A binder at this site has to cover exposed aromatic and aliphatic side chains while accommodating the backbone groups and charges among them. Burying a greasy surface generally pays, whereas burying a polar group without a partner costs. The target is a bacterial LytTR family transcriptional regulator, and the starting binder is a 67-residue miniprotein that meets it with two helices.

Target sequence: MNTKQPLIFTDCGKTCCLFPYDIIYVEADNIYSRIILTDQFIRIPYPIHLMQELLPDYFLRIHRSFLVNQNFITALYPTIILLSNGLRLPVPKKKYQWLKGCFESPIAGGGLKSGMPNVPARLS

Starting binder: QSEEERKALRRQFRIMKRLYKKTHRIMVKRIQKARKSGASEGEISKLKNDLKDNEKHFAGIRKALLQ

Backbone model:
Amino acid sequence: MNTKQPLIFTDCGKTCCLFPYDIIYVEADNIYSRIILTDQFIRIPYPIHLMQELLPDYFLRIHRSFLVNQNFITALYPTIILLSNGLRLPVPKKKYQWLKGCFESPIAGGGLKSGMPNVPARLS
Amino acid sequence: QSEEERKALRRQFRIMKRLYKKTHRIMVKRIQKARKSGASEGEISKLKNDLKDNEKHFAGIRKALLQ
């Protein structure tokens, strides 16, 4: 799927237009998925493995239950990742080395970008 | 312009239709497996609600993308 085109979903009869770059992570809910955004989530009837096929390659399947937008990851530890919004998600032992390879060189300074889409004008 | 926008919407619809069909197949297989395992009628009914949810979701997608 091209990352420049929005995705359209419906949730409780409402049409939701989402850009993949605004999605923080997807959480499995049995055969449904919860799409986690900054201020809300939507629940859709697609299993997370199909969400993985739909979303761009910068979504990393860190866990059977989590598909995470790499641009929101600020730190990787052996058992957890830290997201720019302060959330912590578990990392299985078998996934740590693979995920560490995604960050072969620690993104010192450069990888600490805010996950917020529009930063307010500088305060100077 | 209008023609390019309509082409993009049809492409997105084809992608969502494929996703709907794959999801539908998964949900049908879950019902079949539950029946083989002797699941109660209440359990089967809950699984059938997932099929209905998927159908409603896709109907909304069709309306949004093809209108």
């Amino acid at each position: 799927m091209n990352t420049k085109q929005p995705l359209i979903f419906t949730d409780c009869g409402k049409t939701c237009c989402l850009f993949p770059y605004d999605i923080i992570y997807v959480e499995a809910d049995n055969i449904y998925s919860r799409i986690i955004l900054t201020d809300q989530f939507i629940r859709i009837p697609y299993p997370i493995h199909l969400m993985q096929e739909l979303l761009p390659d910068y979504f990393l399947r860190i866990h059977r239950s989590f598909l995470v937008n790499q641009n929101f990851i600020t730190a990787l530890y052996p058992t957890i990742i830290l997201l720019s919004n302060g959330l912590r998600l578990p990392v299985p032992k078998k996934k740590y080395q693979w995920l560490k390879g995604c960050f072969e060189s620690p993104i010192a300074g450069g990888g600490l970008k805010s996950g917020m889409p529009n930063v307010p004008a500088r305060l100077s | 312009q209008s023609e390019e926008e309509r082409k993009a919407l049809r492409r997105q619809f084809r992608i969502m239709k494929r996703l709907y069909k794959k999801t539908h197949r998964i949900m049908v297989k879950r019902i079949q497996k539950a029946r083989k395992s002797g699941a109660s009628e209440g359990e089967i009914s809950k699984l059938k609600n997932d099929l209905k949810d998927n159908e409603k979701h896709f109907a909304g997608i069709r309306k949004a993308l093809l209108q």

All structures here are modeled, so every effect on binding is a prediction and none is a measurement. Each variant is built on, and compared with, the best design so far, which I call the reference.

Given Q12L+L19I+R30I+A64S, the model expects greatly diminished binding. It cannot place this variant reliably, so only the old contacts offer clues. In the binder's first helix, Gln12 hydrogen-bonds to the backbone of target Pro6, Leu19 lies against target Tyr46 and Leu50, and Arg30 rests on target Ile31. Leucine cannot make the glutamine's hydrogen bond, but any of the replacements could contribute.

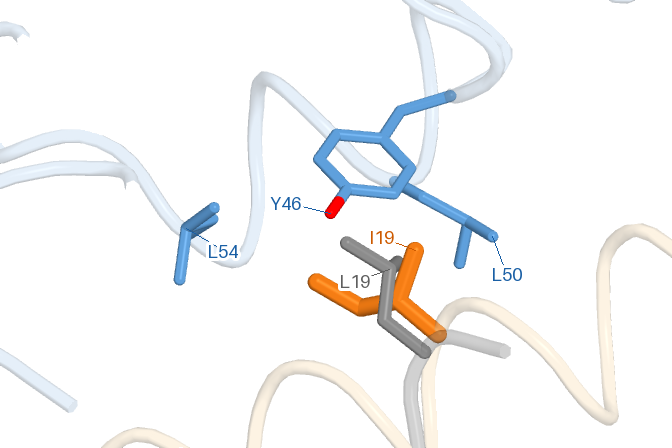
L19I near target Tyr46, Leu50 and Leu54, with the old side chain gray, the new one orange and target residues blue. Only one of the repeated predictions is pictured each time, with dashes for its possible hydrogen bonds; the text goes by what most predictions agree on, which may be fewer bonds.

The binder carrying H57F is predicted to outperform the reference. In the second helix, His57 sits among target Phe9, Pro45 and Tyr46 and hydrogen-bonds to Thr10 and Tyr46. Phenylalanine gives up those bonds, keeps the ring contacts and adds target Ile44, while binder Gly60 gains a backbone hydrogen bond with target Thr10. A nonpolar ring probably suits this greasy patch better. This variant becomes the reference.

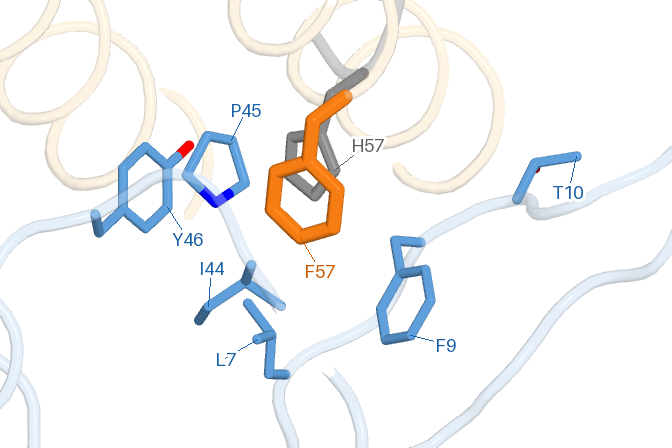
H57F with target Phe9, Thr10, Ile44, Pro45 and Tyr46.

If L19N+I61G+K63S+A64L is made, binding is likely to be much poorer. Binder Leu19, touching target Tyr46 and Leu54 in this reference, becomes an asparagine that reaches only Leu50, and Gly61 loses the isoleucine's contact with target Phe9. Binder Leu64 spreads over target Ile8, Phe9, Thr10 and Thr15, but the binder moves, and the lost hydrophobic bulk may outweigh that gain.

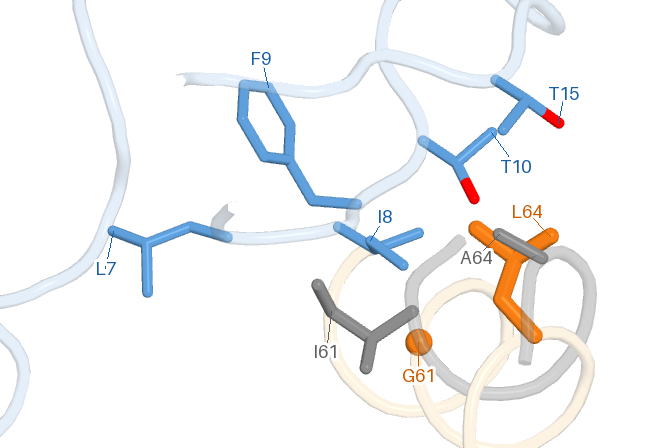
A64L and I61G with target Ile8, Phe9, Thr10 and Thr15.

With I61N engineered in, the target is expected to find the binder a far looser partner. Binder Ile61 rests on target Phe9, and with asparagine there no dependable complex emerges. In this setting, an amide seems a poor stand-in for that hydrocarbon contact.

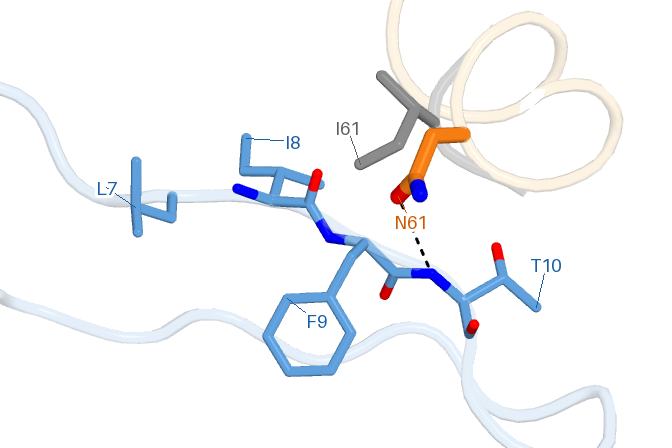
I61N beside target Leu7, Ile8, Phe9 and Thr10.

For L9N+G60D+I61N, the model expects diminished binding. The new binder side chains all find hydrogen bonds: Asn9 to target Gln5, Asp60 to target Thr10 and Asn61 to the backbone of target Ile8. However, binder positions 61 and 64 both leave target Phe9, and the polar contacts may not repay the cost of shedding water.

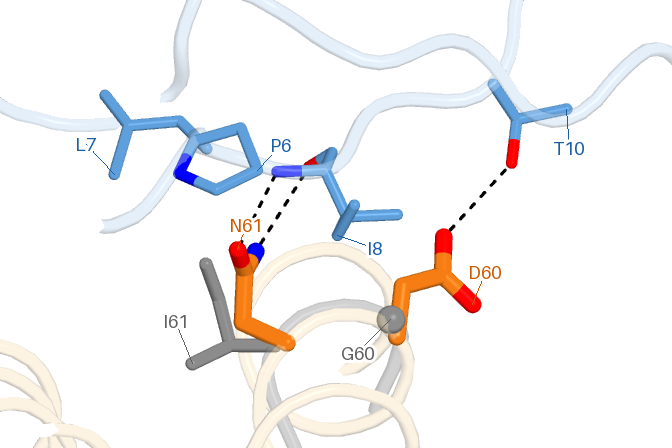
I61N and G60D near target Ile8 and Thr10, with the old binder laid onto the new pose.

Carrying I15L+M16Y+K22Q+N49H, the binder is predicted to fall far short of the reference. Binder Tyr16 hydrogen-bonds to the backbone of target Ile8 but loses the methionine's contact with Leu7. Binder Gln22 still touches target Leu50 yet, being neutral, cannot keep the lysine's salt bridge to Glu53. The Gly60 backbone bond to the target goes too, so several explanations are plausible.

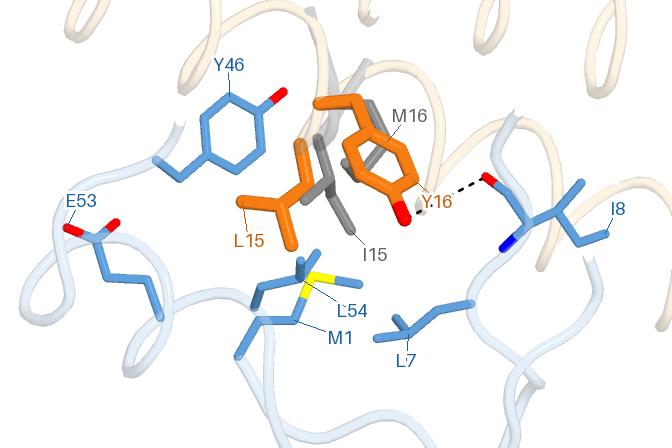
M16Y and I15L with target Met1, Leu7, Ile8, Tyr46 and Leu54.

If L19I+Q32R+I61N is made, modeled binding is much poorer. Binder Asn61 stays against target Phe9 and hydrogen-bonds to Tyr46 and the Thr10 backbone, while binder Ile19 trades target Leu54 for Leu50. The binder settles differently, pulling its Lys22 off target Leu50. These contacts do not obviously explain so large a drop.

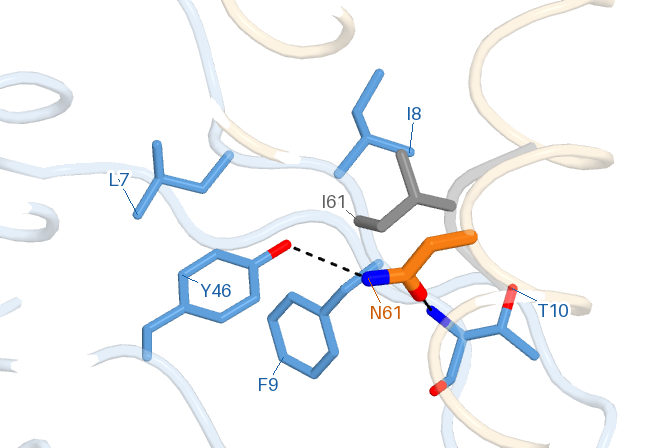
I61N with target Phe9, Thr10 and Tyr46.

K22F is expected to make the binder a far looser partner, and its position on the target becomes uncertain. Binder Lys22 lays its hydrocarbon stem on target Leu50 and pairs its charged tip with Glu53. Phenylalanine offers grease without charge or flexibility, which suggests that this spot favors the lysine's combination.

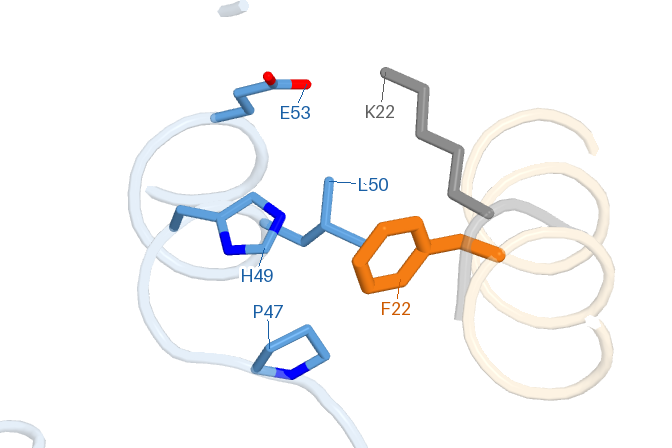
K22F near target Pro47, His49, Leu50 and Glu53.

Given T23F+M27E+N54W, the model expects sharply diminished binding. Binder Thr23 touches target Tyr46, whereas Phe23 reaches to His49 and Leu50. Binder Glu27 only grazes target Ile31, which the methionine covered, and binder Trp54 makes just glancing contacts. The binder is displaced and its Leu19 leaves target Tyr46, perhaps because the large rings do not fit.

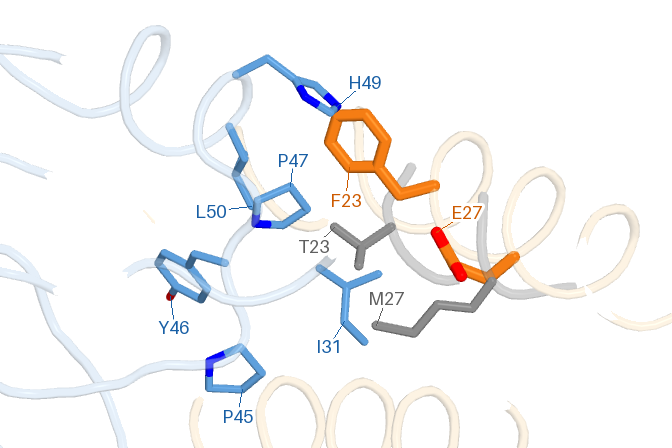
T23F and M27E with target Ile31, Tyr46, His49 and Leu50.

The binder carrying L9N+K36R+N54L+I61N is predicted to outperform the reference. Binder Asn54 only skims target Pro45 and Tyr46, but leucine sits firmly against both. Binder Gln12 also gains a hydrogen bond to the backbone of target Ile8, while Asn9 and Asn61 touch the target lightly and Arg36 makes no lasting contact.

Since I61N also appears in variants that lose ground, its effect seems to depend on context. The new leucine is a plausible source of the gain, though it is not tested alone. All four replacements carry into the new reference.

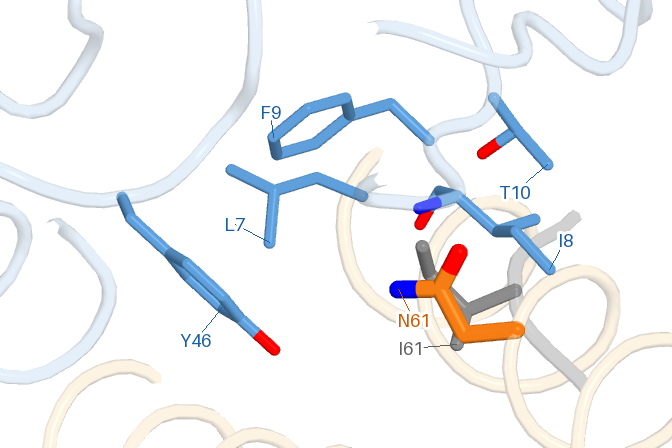
I61N with target Ile8, Phe9, Thr10 and Tyr46.

If E5R+R18I+F57L is made, binding is likely to be much poorer, and the model finds no convincing arrangement. Isoleucine cannot keep the salt bridge from binder Arg18 to target Glu53. Leucine may also be too small to replace binder Phe57 among target Phe9, Ile44, Pro45 and Tyr46, but the effects cannot be separated.

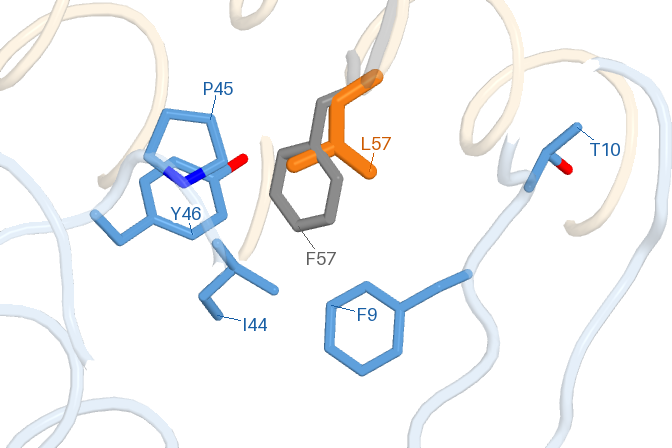
F57L with target Phe9, Ile44, Pro45 and Tyr46.

With Q12E+F57Q+L65W, the target is expected to find a far looser partner, again without a trustworthy complex. Binder Glu12 lacks the amide that can donate to the backbone of target Ile8, Gln57 puts a polar group in the ring's greasy seat, and Trp65 adds bulk where leucine meets target Ile8. Any of these could be costly.

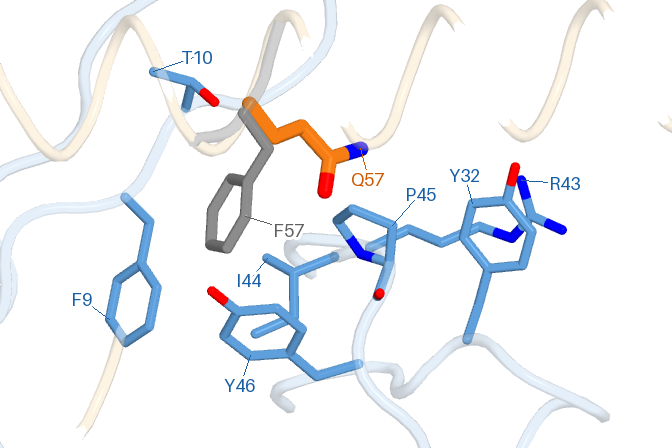
F57Q near target Phe9, Ile44, Pro45 and Tyr46, with the variant laid onto the earlier design's pose.

For L19F+R30M+N61L, the model expects greatly diminished binding. Binder Phe19 keeps target Tyr46 and Leu50 but exchanges Glu53 for Pro47, Met30 loses the arginine's contact with target Ile31, and Leu61 remains only lightly engaged. The binder moves, breaking the salt bridge from its Arg18 to target Glu53. The larger ring may be prying the first helix out of place.

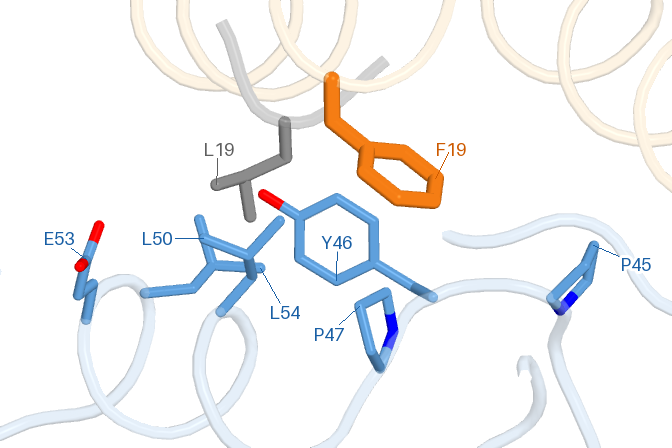
L19F with target Tyr46, Pro47, Leu50 and Glu53.

Carrying Y20F, the binder is predicted to roughly match the reference. Either ring at this first-helix position only brushes target Tyr46, so the hydroxyl appears to matter little. The reference keeps its tyrosine.

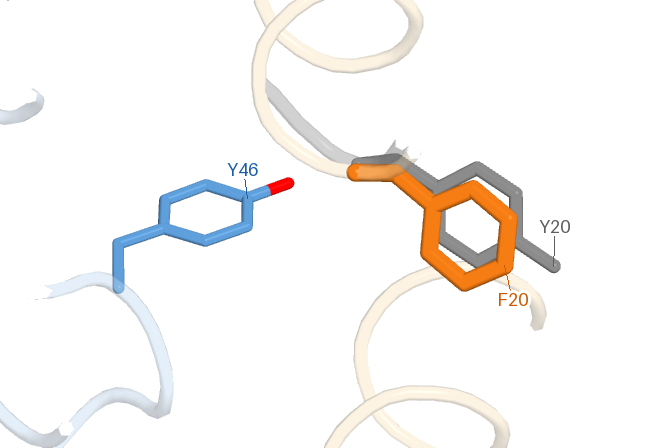
Y20F beside target Tyr46.

If L54Y is made, binding is likely to be much poorer, with no reliable placement. Binder Leu54 fits against target Pro45 and Tyr46, and tyrosine is longer, stiffer and polar at its tip. Together with the earlier tryptophan variant, this suggests limited room for rings there.

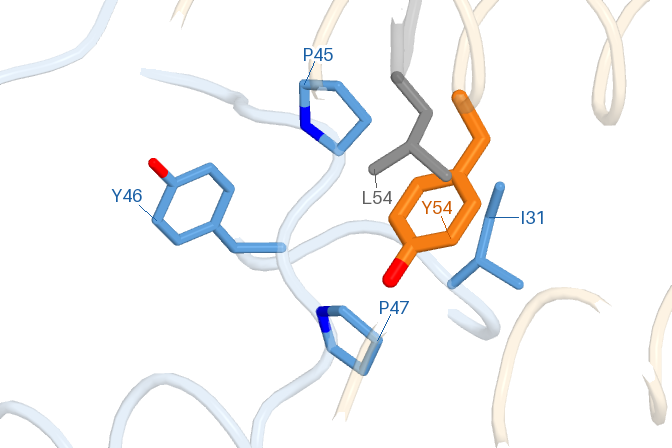
L54Y near target Ile31, Pro45, Tyr46 and Pro47.

T23W is expected to make the binder a far looser partner. Binder Thr23 nestles against target Tyr46 and Pro47, whereas tryptophan keeps Pro47 and swaps Tyr46 for Leu50. Binder Leu19 also loses target Tyr46, and Gln12 loses its bond to the target backbone. As with phenylalanine here, bulk seems to disturb the helix's seating.

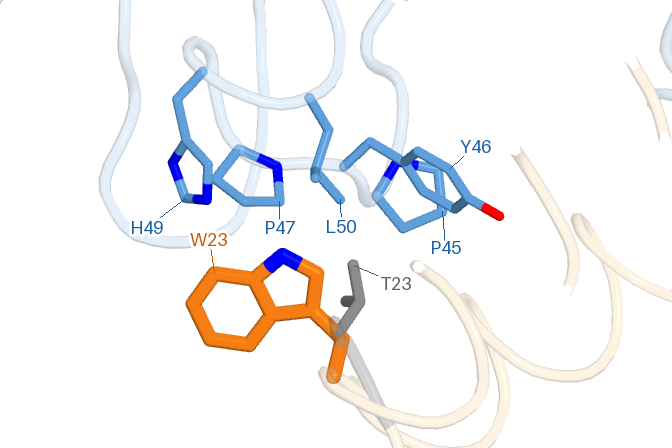
T23W with target Tyr46, Pro47 and Leu50.

Given Q12E+I15M+L54K, the model expects sharply diminished binding and cannot settle on a complex. Binder Glu12 again removes a hydrogen-bond donor, Met15 replaces an isoleucine resting on target Leu54, and Lys54 brings charge to target Pro45 and Tyr46. Either new charge could be hard to bury.

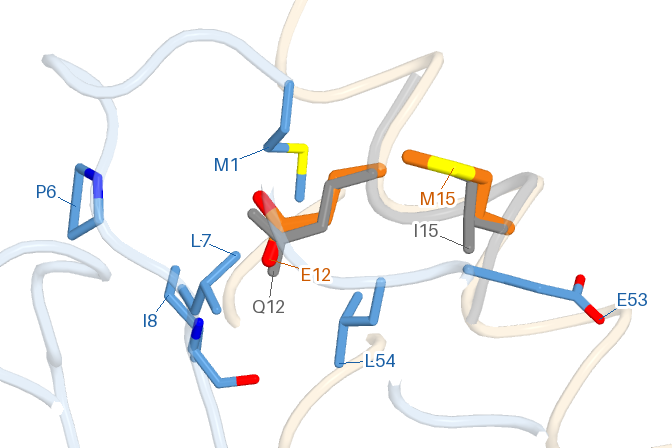
Q12E and I15M near target Leu7, Ile8 and Leu54, with the variant laid onto the earlier design's pose.

The binder carrying L47A+K56R+A64V is predicted to outperform the reference. Binder Lys56 hardly reaches target Thr10, but arginine forms a salt bridge with Asp11 and lies against Cys12. Binder Val64 meets target Thr10 where alanine only grazed Ile8, and Asn61 closes on that threonine too. Position 47 has no steady contact either way. The added contacts plausibly share the credit, and all three replacements are kept.

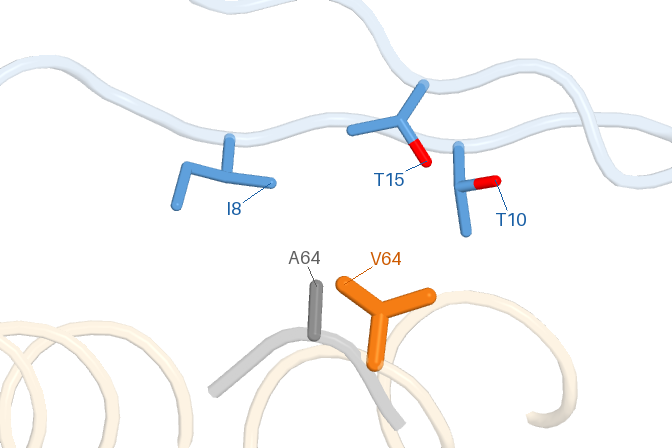
A64V with target Ile8, Thr10 and Thr15.

That variant is the best overall. It carries L9N+K36R+L47A+N54L+K56R+H57F+I61N+A64V, has a confidently modeled interface and is predicted to bind far better than the starting design.

Final binder: QSEEERKANRRQFRIMKRLYKKTHRIMVKRIQKARRSGASEGEISKAKNDLKDLERFFAGNRKVLLQ

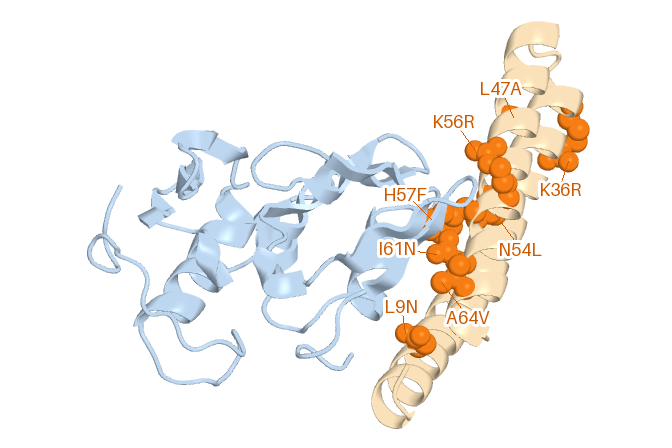
The whole final complex, with the target pale blue, the binder pale orange and side chains that differ from the start as orange spheres.

The predictions favor a binder that covers target Phe9, Ile44, Pro45 and Tyr46 with well-fitted nonpolar side chains: phenylalanine at binder position 57 and leucine at 54, with Met16, Leu19 and a small Thr23 approaching Tyr46 from the first helix. The clearest support is for Phe57, Leu54 and Thr23, each examined by a single replacement.

Around that core, they favor binder Lys22 and Arg18 facing target Glu53, binder Arg56 facing target Asp11, and a neutral Gln12 bonding to the target backbone. Binder Val64 and Asn61 sit against target Thr10, though the asparagine is disfavored when introduced alone. Binder Asp50 and Asp53 hydrogen-bond to target Tyr32 but go untested.

What the predictions discourage is a large ring at binder position 22, 23 or 54. More tentatively, because the evidence comes from combined replacements, they also discourage swapping out Leu19, placing charge at 12 or 54, and giving up the ring at 57.